# Fitting a nanobody to the histidine site of HPr

The phosphocarrier protein HPr relays a phosphoryl group on a conserved histidine. That histidine sits in a loop beside a helical surface, and the two form the site for the 125-residue nanobody examined here. All structures and outcomes below are computed predictions, and none has been measured.

Target sequence: MATIKKELVVKNKQGLHARPAALFVQIANKFDSRITVKRDDEEVNGKSIMGILMLGAEKGSSIIIEADGEDANLAMSELERIIMSEEEL

Starting nanobody: QVQLVESGGGVVQPGRSLRLSCAASGSGYVLLEMGWYRQAPGKQRELVASIYMVTGGTNYADSVKGRFTISRDNSKNTMYLQMNSLKPEDTAVYYCYALTFKNVGDILLEVYDYWGQGTQVTVSS

This is the structural model for those sequences.
């Protein structure tokens, strides 16, 4: 059981919109850990497609991802890859 | 599933305006993004403008910033591109694009791309 919190600057060209957002949610839903994403004062469920889309984090913005659960480390690693990918997914 | 129909293309003189429309039809989907791409003869298709359907955030190619405006009418499932101050370099076939998702079961999201047939825009004296 682990709680992992990581602040990331979004490098993905589209940010957490469109295809990257859908992929993020698809990946997050593969893990048992609770996933939370925060930008500024807005916090959303990382497993909610509408939550992620409403957050709408742009390239260059800072977000905080929190993963809480037994698979939290692997979940964070996979989600970070999406956020930090500069290539189209 | 989803069909995209463009309209509004034509032949105009430099400095004039055109308004492109793209109507999306079909059911059982949620729109993530819509946009306009263009392709001139001998060139690769390039993004002109796009709009994120949830936030309303827009993206523009540098070559059209300040001249083109993308917008959406949610009640008609229609996207527009207002093209002002047109230049010969804007001559191309303009394609409507949509990215959608569909839930399949509890944990699957299926993502689909759709393209319109294209509408010709020609800017010449």
């Amino acid at each position: 059981m682990a709680t992992i919190k990581k602040e990331l600057v979004v490098k993905n060209k589209q940010g957490l919109h469109a295809r990257p957002a859908a992929l993020f949610v698809q990946i997050a839903n593969k893990f048992d850990s609770r996933i939370t994403v925060k930008r500024d004062d807005e916090e959303v469920n990382g497993k909610s497609i509408m939550g992620i889309l409403m957050l709408g984090a742009e390239k260059g913005s800072s977000i905080i991802i929190e993963a809480d659960g037994e698979d939290a480390n692997l979940a964070m690693s996979e989600l970070e890859r999406i956020i930090m990918s500069e290539e189209e997914l | 599933q989803v069909q995209l129909v463009e309209s509004g293309g034509g032949v105009v003189q430099p400095g004039r305006s055109l308004r492109l429309s793209c109507a999306a039809s079909g059911s059982g989907y949620v729109l993530l993004e819509m946009g306009w791409y263009r392709q001139a003869p001998g060139k690769q298709r390039e993004l002109v403008a796009s709009i994120y359907m949830v936030t309303g955030g827009t993206n523009y190619a540098d070559s059209v910033k300040g001249r083109f405006t993308i917008s959406r009418d949610n009640s008609k499932n229609t996207m527009y591109l207002q093209m002002n101050s047109l230049k010969p370099e804007d001559t191309a076939v303009y394609y409507c694009y949509a990215l959608t998702f569909k839930n399949v079961g509890d944990i699957l999201l299926e993502v689909y791309d759709y393209w319109g047939q294209g509408t010709q825009v020609t800017v010449s004296s």

Numbering is sequential along each chain and follows no antibody convention. Target residues are marked as such, and all others belong to the nanobody.

At the start, CDR1 residues L32 and E33 rest on target A18, with L32 also reaching target L53. In CDR2, Y52 covers target H17 and A18, while V54 meets target M50, L53 and M54. In CDR3, L99 lies on target A18 and R19, F101 on target I49, and L109 across target A22, V25, Q26 and I49. D113 forms a salt bridge with target R19.

Each mutant is made from, and compared with, the best design so far, called the incumbent.

## L108I

I'd call L108I a winner for predicted binding, and it becomes the incumbent. Neither side chain at this CDR3 position touches the target steadily. Elsewhere, Y97 gains a hydrogen bond to target R19 and L109 leaves target V25. Isoleucine branches next to the backbone, so it may act indirectly by restricting the loop's shape.

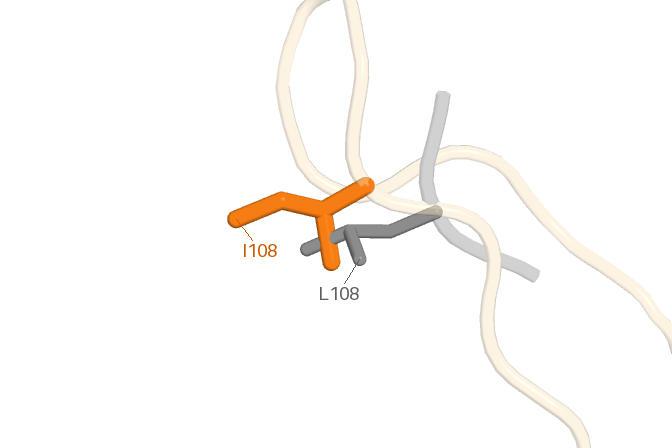
L108I has no target residue near enough to draw; close-ups show old side chains in gray, new ones in orange and target residues in blue. Each close-up shows one of several predicted models, with close polar atoms joined by dashes; a bond that most other predictions lack is treated as absent in the text.

## L31I

L31I appears to compromise binding in the prediction and is discarded. This CDR1 position has no steady target contact before or after the edit, so the contacts do not explain the loss.

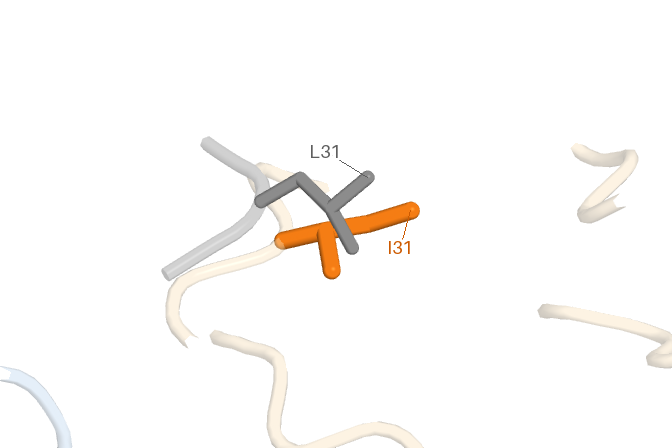
L31I, with no target residue near enough to draw.

## L99F/K102R

Binding-wise, the L99F/K102R mutant is predicted to be impaired, and it is dropped. The larger F99 keeps target A18 and R19 and adds target A22, while position 102 stays off the target. F101 loses target A22, V25 and Q26, and L109 takes over part of that surface. Neighboring phenylalanines may compete for room, but neither edit can be blamed separately.

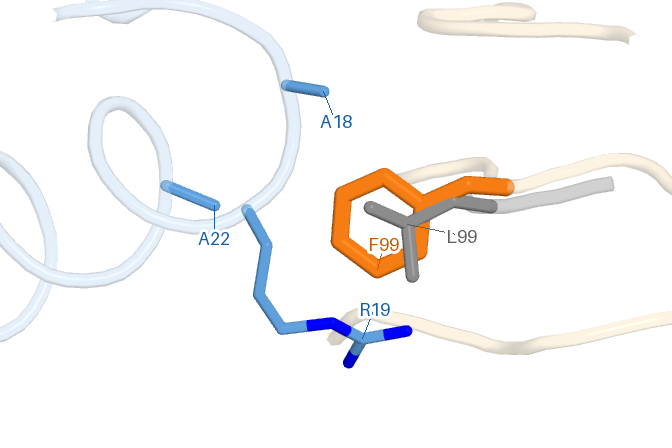
L99F beside target A18, R19 and A22.

## E33S/L109P

Predicted binding after E33S/L109P is greatly reduced, and the pair is rejected. The model can no longer place the nanobody with confidence. Previously, E33 rested on target A18, while L109 lay against target Q26 and N29 and bonded to target Q26 through its backbone. Proline lacks an amide hydrogen and constrains the chain, which could disrupt that arrangement, though the shorter serine may also contribute.

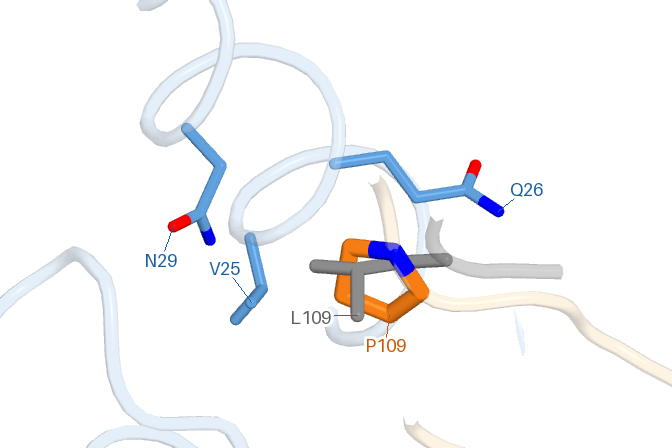
L109P beside target V25, Q26 and N29.

## N103L

According to the prediction, the N103L mutant binds about as well as the incumbent, which stays. Neither residue at this CDR3 position engages the target. L109 replaces F101 on target A22 and V25, so the same surface is covered by a different hydrophobic side chain, apparently without net benefit.

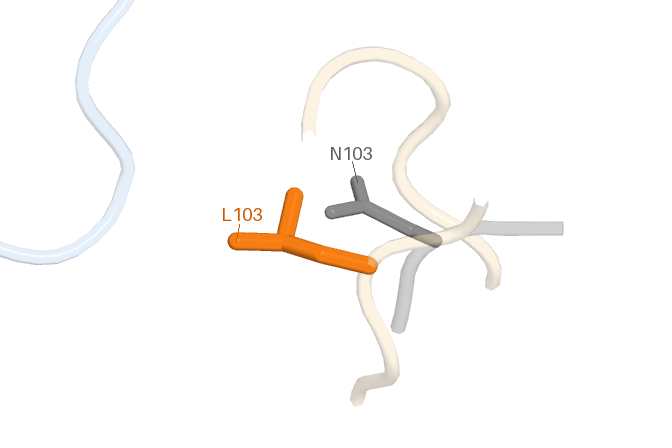
N103L, with no target residue near enough to draw.

## L99F/F101I

The L99F/F101I mutant is predicted to be affinity-enhancing and becomes the incumbent. F99 adds target A22 to its contacts with target A18 and R19. The smaller I101 keeps only target I49, giving up target A22, V25 and Q26.

The pose shifts, with new hydrogen bonds from E33 to target Q14 and from D106 to target S48. L109 loses its backbone bond to target Q26, and V54 leaves target M50. Shrinking position 101 may make room for the ring at 99, although this comparison tests only the pair.

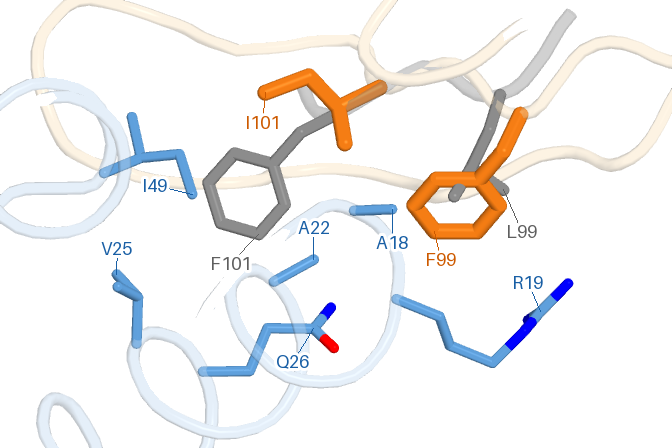
L99F/F101I among target A18, R19, A22, V25, Q26 and I49.

## I108L

I'd call the reversion I108L a loser for predicted binding, so isoleucine stays. In the shifted pose, I108 lies across target A22, V25, Q26 and I49, whereas leucine makes no steady contact. L109 moves onto target V25 and Q26 instead, and the bond between E33 and target Q14 disappears. Branching near the backbone seems to help determine which residue faces the helix.

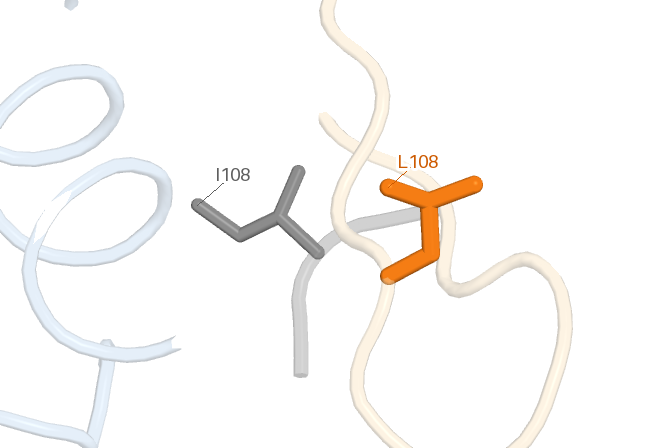
I108L, with the old binder laid onto the new pose and no target residue near enough to draw.

## V111M

V111M appears to boost predicted binding greatly and joins the incumbent. In CDR3, valine only grazes target R19, A22 and Q26. The longer, flexible methionine settles against target A22, L23 and Q26, plausibly filling space that valine cannot reach.

The loop adjusts, and I108 leaves target A22 and V25. D106 trades its hydrogen bond to target S48 for one to the backbone of target I49. It also rests against target K47 and bonds through its own backbone to target N29.

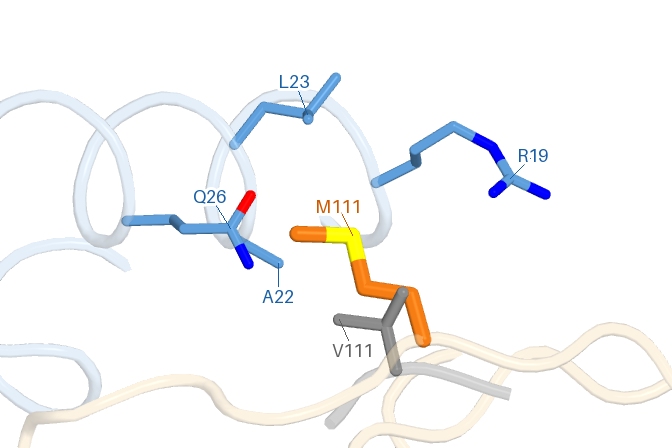
V111M beside target R19, A22, L23 and Q26.

## Y52G

Binding-wise, the Y52G mutant is predicted to be severely impaired, and tyrosine is retained. Its ring covers target H17 and A18, and glycine has no side chain to replace it. L32 also loses target A18, and E33 its bond to target Q14. A new contact between T55 and target M54 does not compensate, suggesting that the ring supports this whole end of the interface.

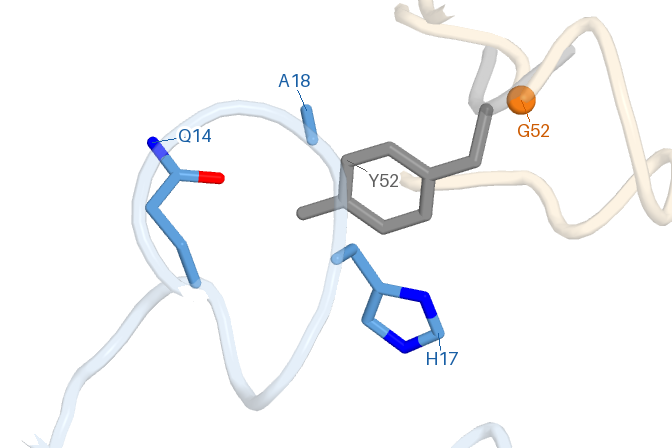
Y52G beside target Q14, H17 and A18.

## F99L

Predicted binding after F99L is greatly reduced, so phenylalanine stays. Leucine still meets target A18 and R19 but falls short of target A22. D106 loses its hold on target N29, K47 and I49, although Y97 regains its bond to target R19. This reversion isolates the value of F99 in the present background, where its broad ring probably helps seat CDR3.

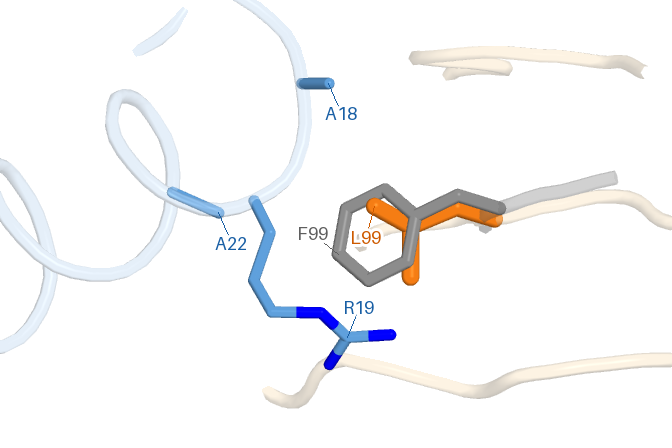
F99L beside target A18, R19 and A22.

## I108V/M111I

According to the prediction, the I108V/M111I mutant binds worse than the incumbent, and it is set aside. Local contacts look sound: V108 keeps the backbone bond to target Q26 and adds target A22 and V25, while I111 still meets target A22, L23 and Q26. However, D106 leaves target N29 and K47, bonding instead to target S48 and, backbone to backbone, to target I49. That rearrangement may be the cost.

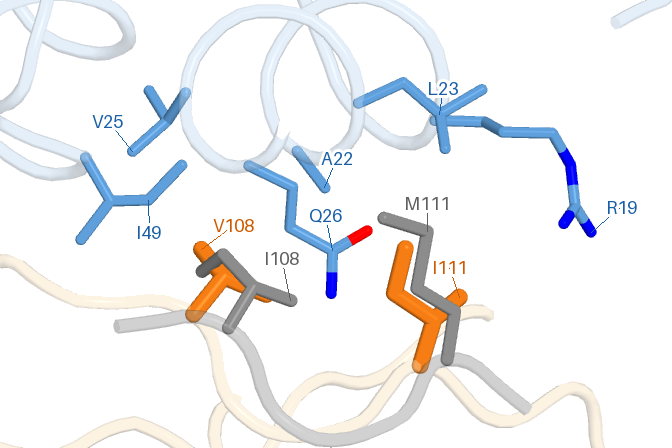
I108V/M111I among target R19, A22, L23, V25, Q26 and I49.

## I108M

The I108M mutant is predicted to be strongly affinity-lowering and is rejected. Isoleucine rests on target Q26 and I49, with a backbone bond to the glutamine, but methionine has no steady contact. L109 takes over that bond, and D106 loses target N29, K47 and S48. Like leucine, methionine lacks a branch at the β-carbon, which again suggests that shape matters more here than hydrophobicity alone.

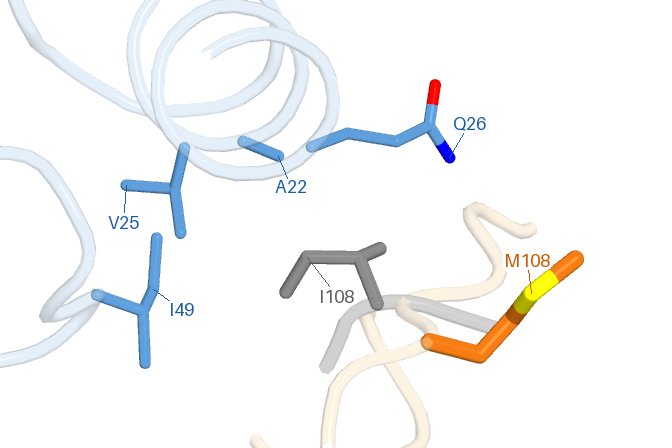
I108M near target A22, V25, Q26 and I49.

## F99M/D113E

I'd call F99M/D113E a heavy loser for predicted binding, and neither edit is kept. No reliable arrangement of the complex emerges. Both original residues engage target R19, F99 by packing and D113 by a salt bridge. Methionine removes the flat ring, and glutamate holds the same charge on a longer arm. Either change could unsettle the site.

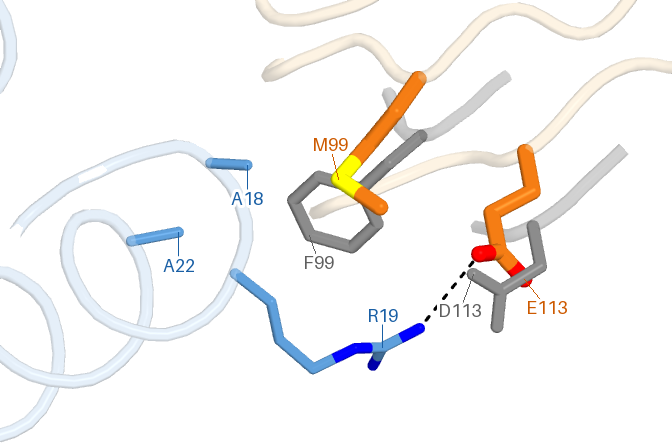
F99M/D113E near target A18, R19 and A22.

## I101L

I101L appears to compromise binding severely in the model, so isoleucine remains. Leucine actually packs against target A22 and I49, which I101 now only brushes. Yet L109 moves onto target V25 and Q26, and D106 loses target N29, K47 and S48. Closer local packing seems to come at the expense of the wider loop arrangement.

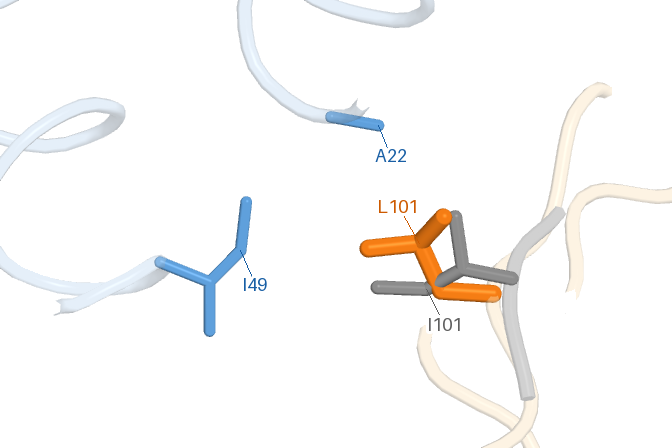
I101L beside target A22 and I49.

## F99D

Binding-wise, the F99D mutant is predicted to be badly impaired, and it is discarded. An acid might seem a natural partner for target R19, but aspartate forms no salt bridge and only skims target Q14 and A18. The ring's packing on target A18, R19 and A22 is gone, and M111 loses target Q26. This position appears to need broad nonpolar coverage.

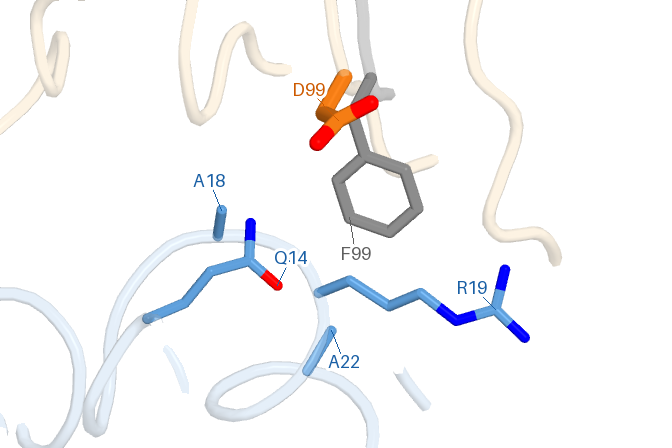
F99D near target Q14, A18, R19 and A22.

## D106G

Predicted binding after D106G is reduced, and aspartate is kept. D106 lies against target K47 and S48 and hydrogen-bonds to target N29 and the backbone of target I49. Glycine makes only glancing contact with target N29 and K47, and I108 stops packing on target Q26. Removing the carboxylate while adding flexibility probably loosens this part of the loop.

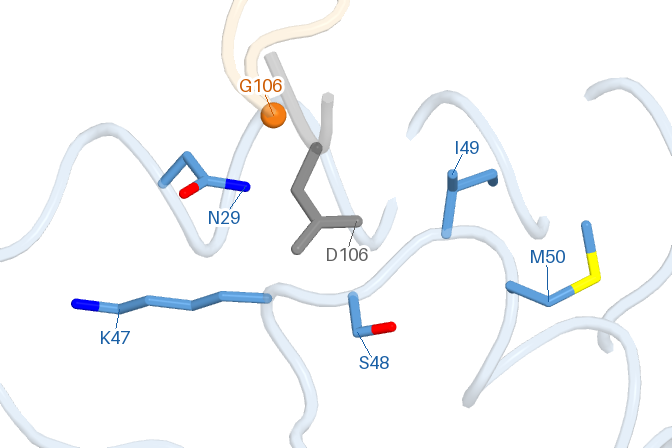
D106G near target N29, K47, S48, I49 and M50.

## M111I

According to the prediction, the M111I mutant binds far worse than the incumbent, and methionine stays. Isoleucine keeps target A22 and Q26 but misses target L23. D106 leaves target N29 and K47, and I108 loses its backbone bond to target Q26. I108V/M111I retained both that bond and the contact with target L23, and it suffered less, so valine at 108 may partly accommodate this edit.

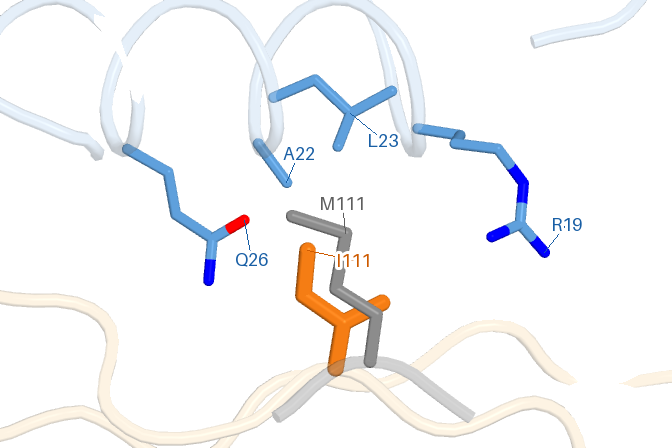
M111I beside target R19, A22, L23 and Q26.

## M111W

The M111W mutant is predicted to be strongly affinity-lowering and is not kept. Tryptophan touches target A22, L23 and Q26, just as methionine does. However, D106 loses its bond to target N29, and I108 lets go of target Q26. Reaching target L23 is therefore insufficient. Methionine's slender, flexible chain probably fits without displacing its neighbors.

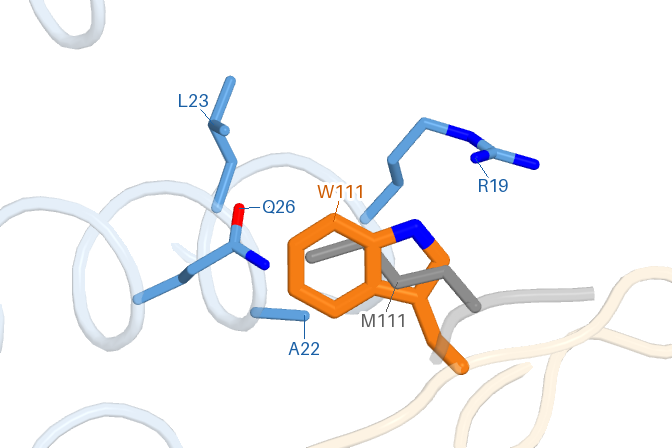
M111W beside target R19, A22, L23 and Q26.

## The resulting design

The best design overall is L99F/F101I/L108I/V111M, with every edit in CDR3. It is predicted to bind far better than the starting nanobody, and its interface is modelled with confidence.

Final nanobody: QVQLVESGGGVVQPGRSLRLSCAASGSGYVLLEMGWYRQAPGKQRELVASIYMVTGGTNYADSVKGRFTISRDNSKNTMYLQMNSLKPEDTAVYYCYAFTIKNVGDIILEMYDYWGQGTQVTVSS

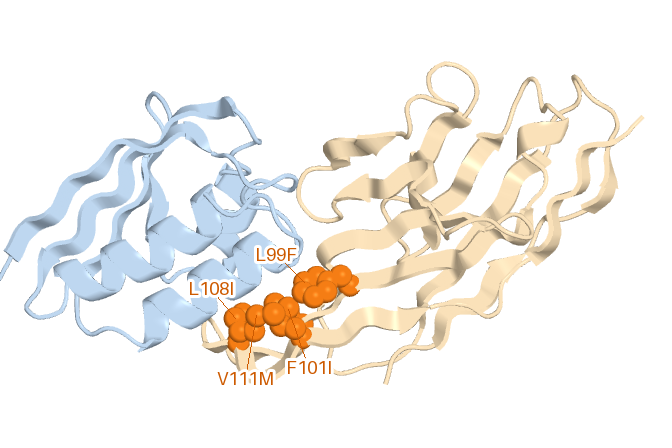
The whole final complex, with the target pale blue, the binder pale orange and side chains that differ from the start as orange spheres.

## What this target wants from a binder

The predictions favor aromatic cover near the histidine, with Y52 over target H17 and A18 and F99 across target A18, R19 and A22. Along the helix, they favor flexible M111 against target A22, L23 and Q26, and β-branched I108 against target Q26 and I49. Isoleucine is also preferred to leucine at 101, despite making little contact.

Polar groups secure the edges. D106 engages target N29 and the stretch from target K47 to I49. D113 pairs with target R19 and E33 with target Q14, although neither was edited alone. Likewise, the packing of L32 and V54 on target L53 is present but untested.

The predictions disfavor removing the ring at 52 or 99, glycine at 106, leucine or methionine at 108, and valine, isoleucine or tryptophan at 111. Above all, they favor side chains that fit while leaving D106 and I108 seated, since extra local contact often fails to compensate when the rest of CDR3 moves.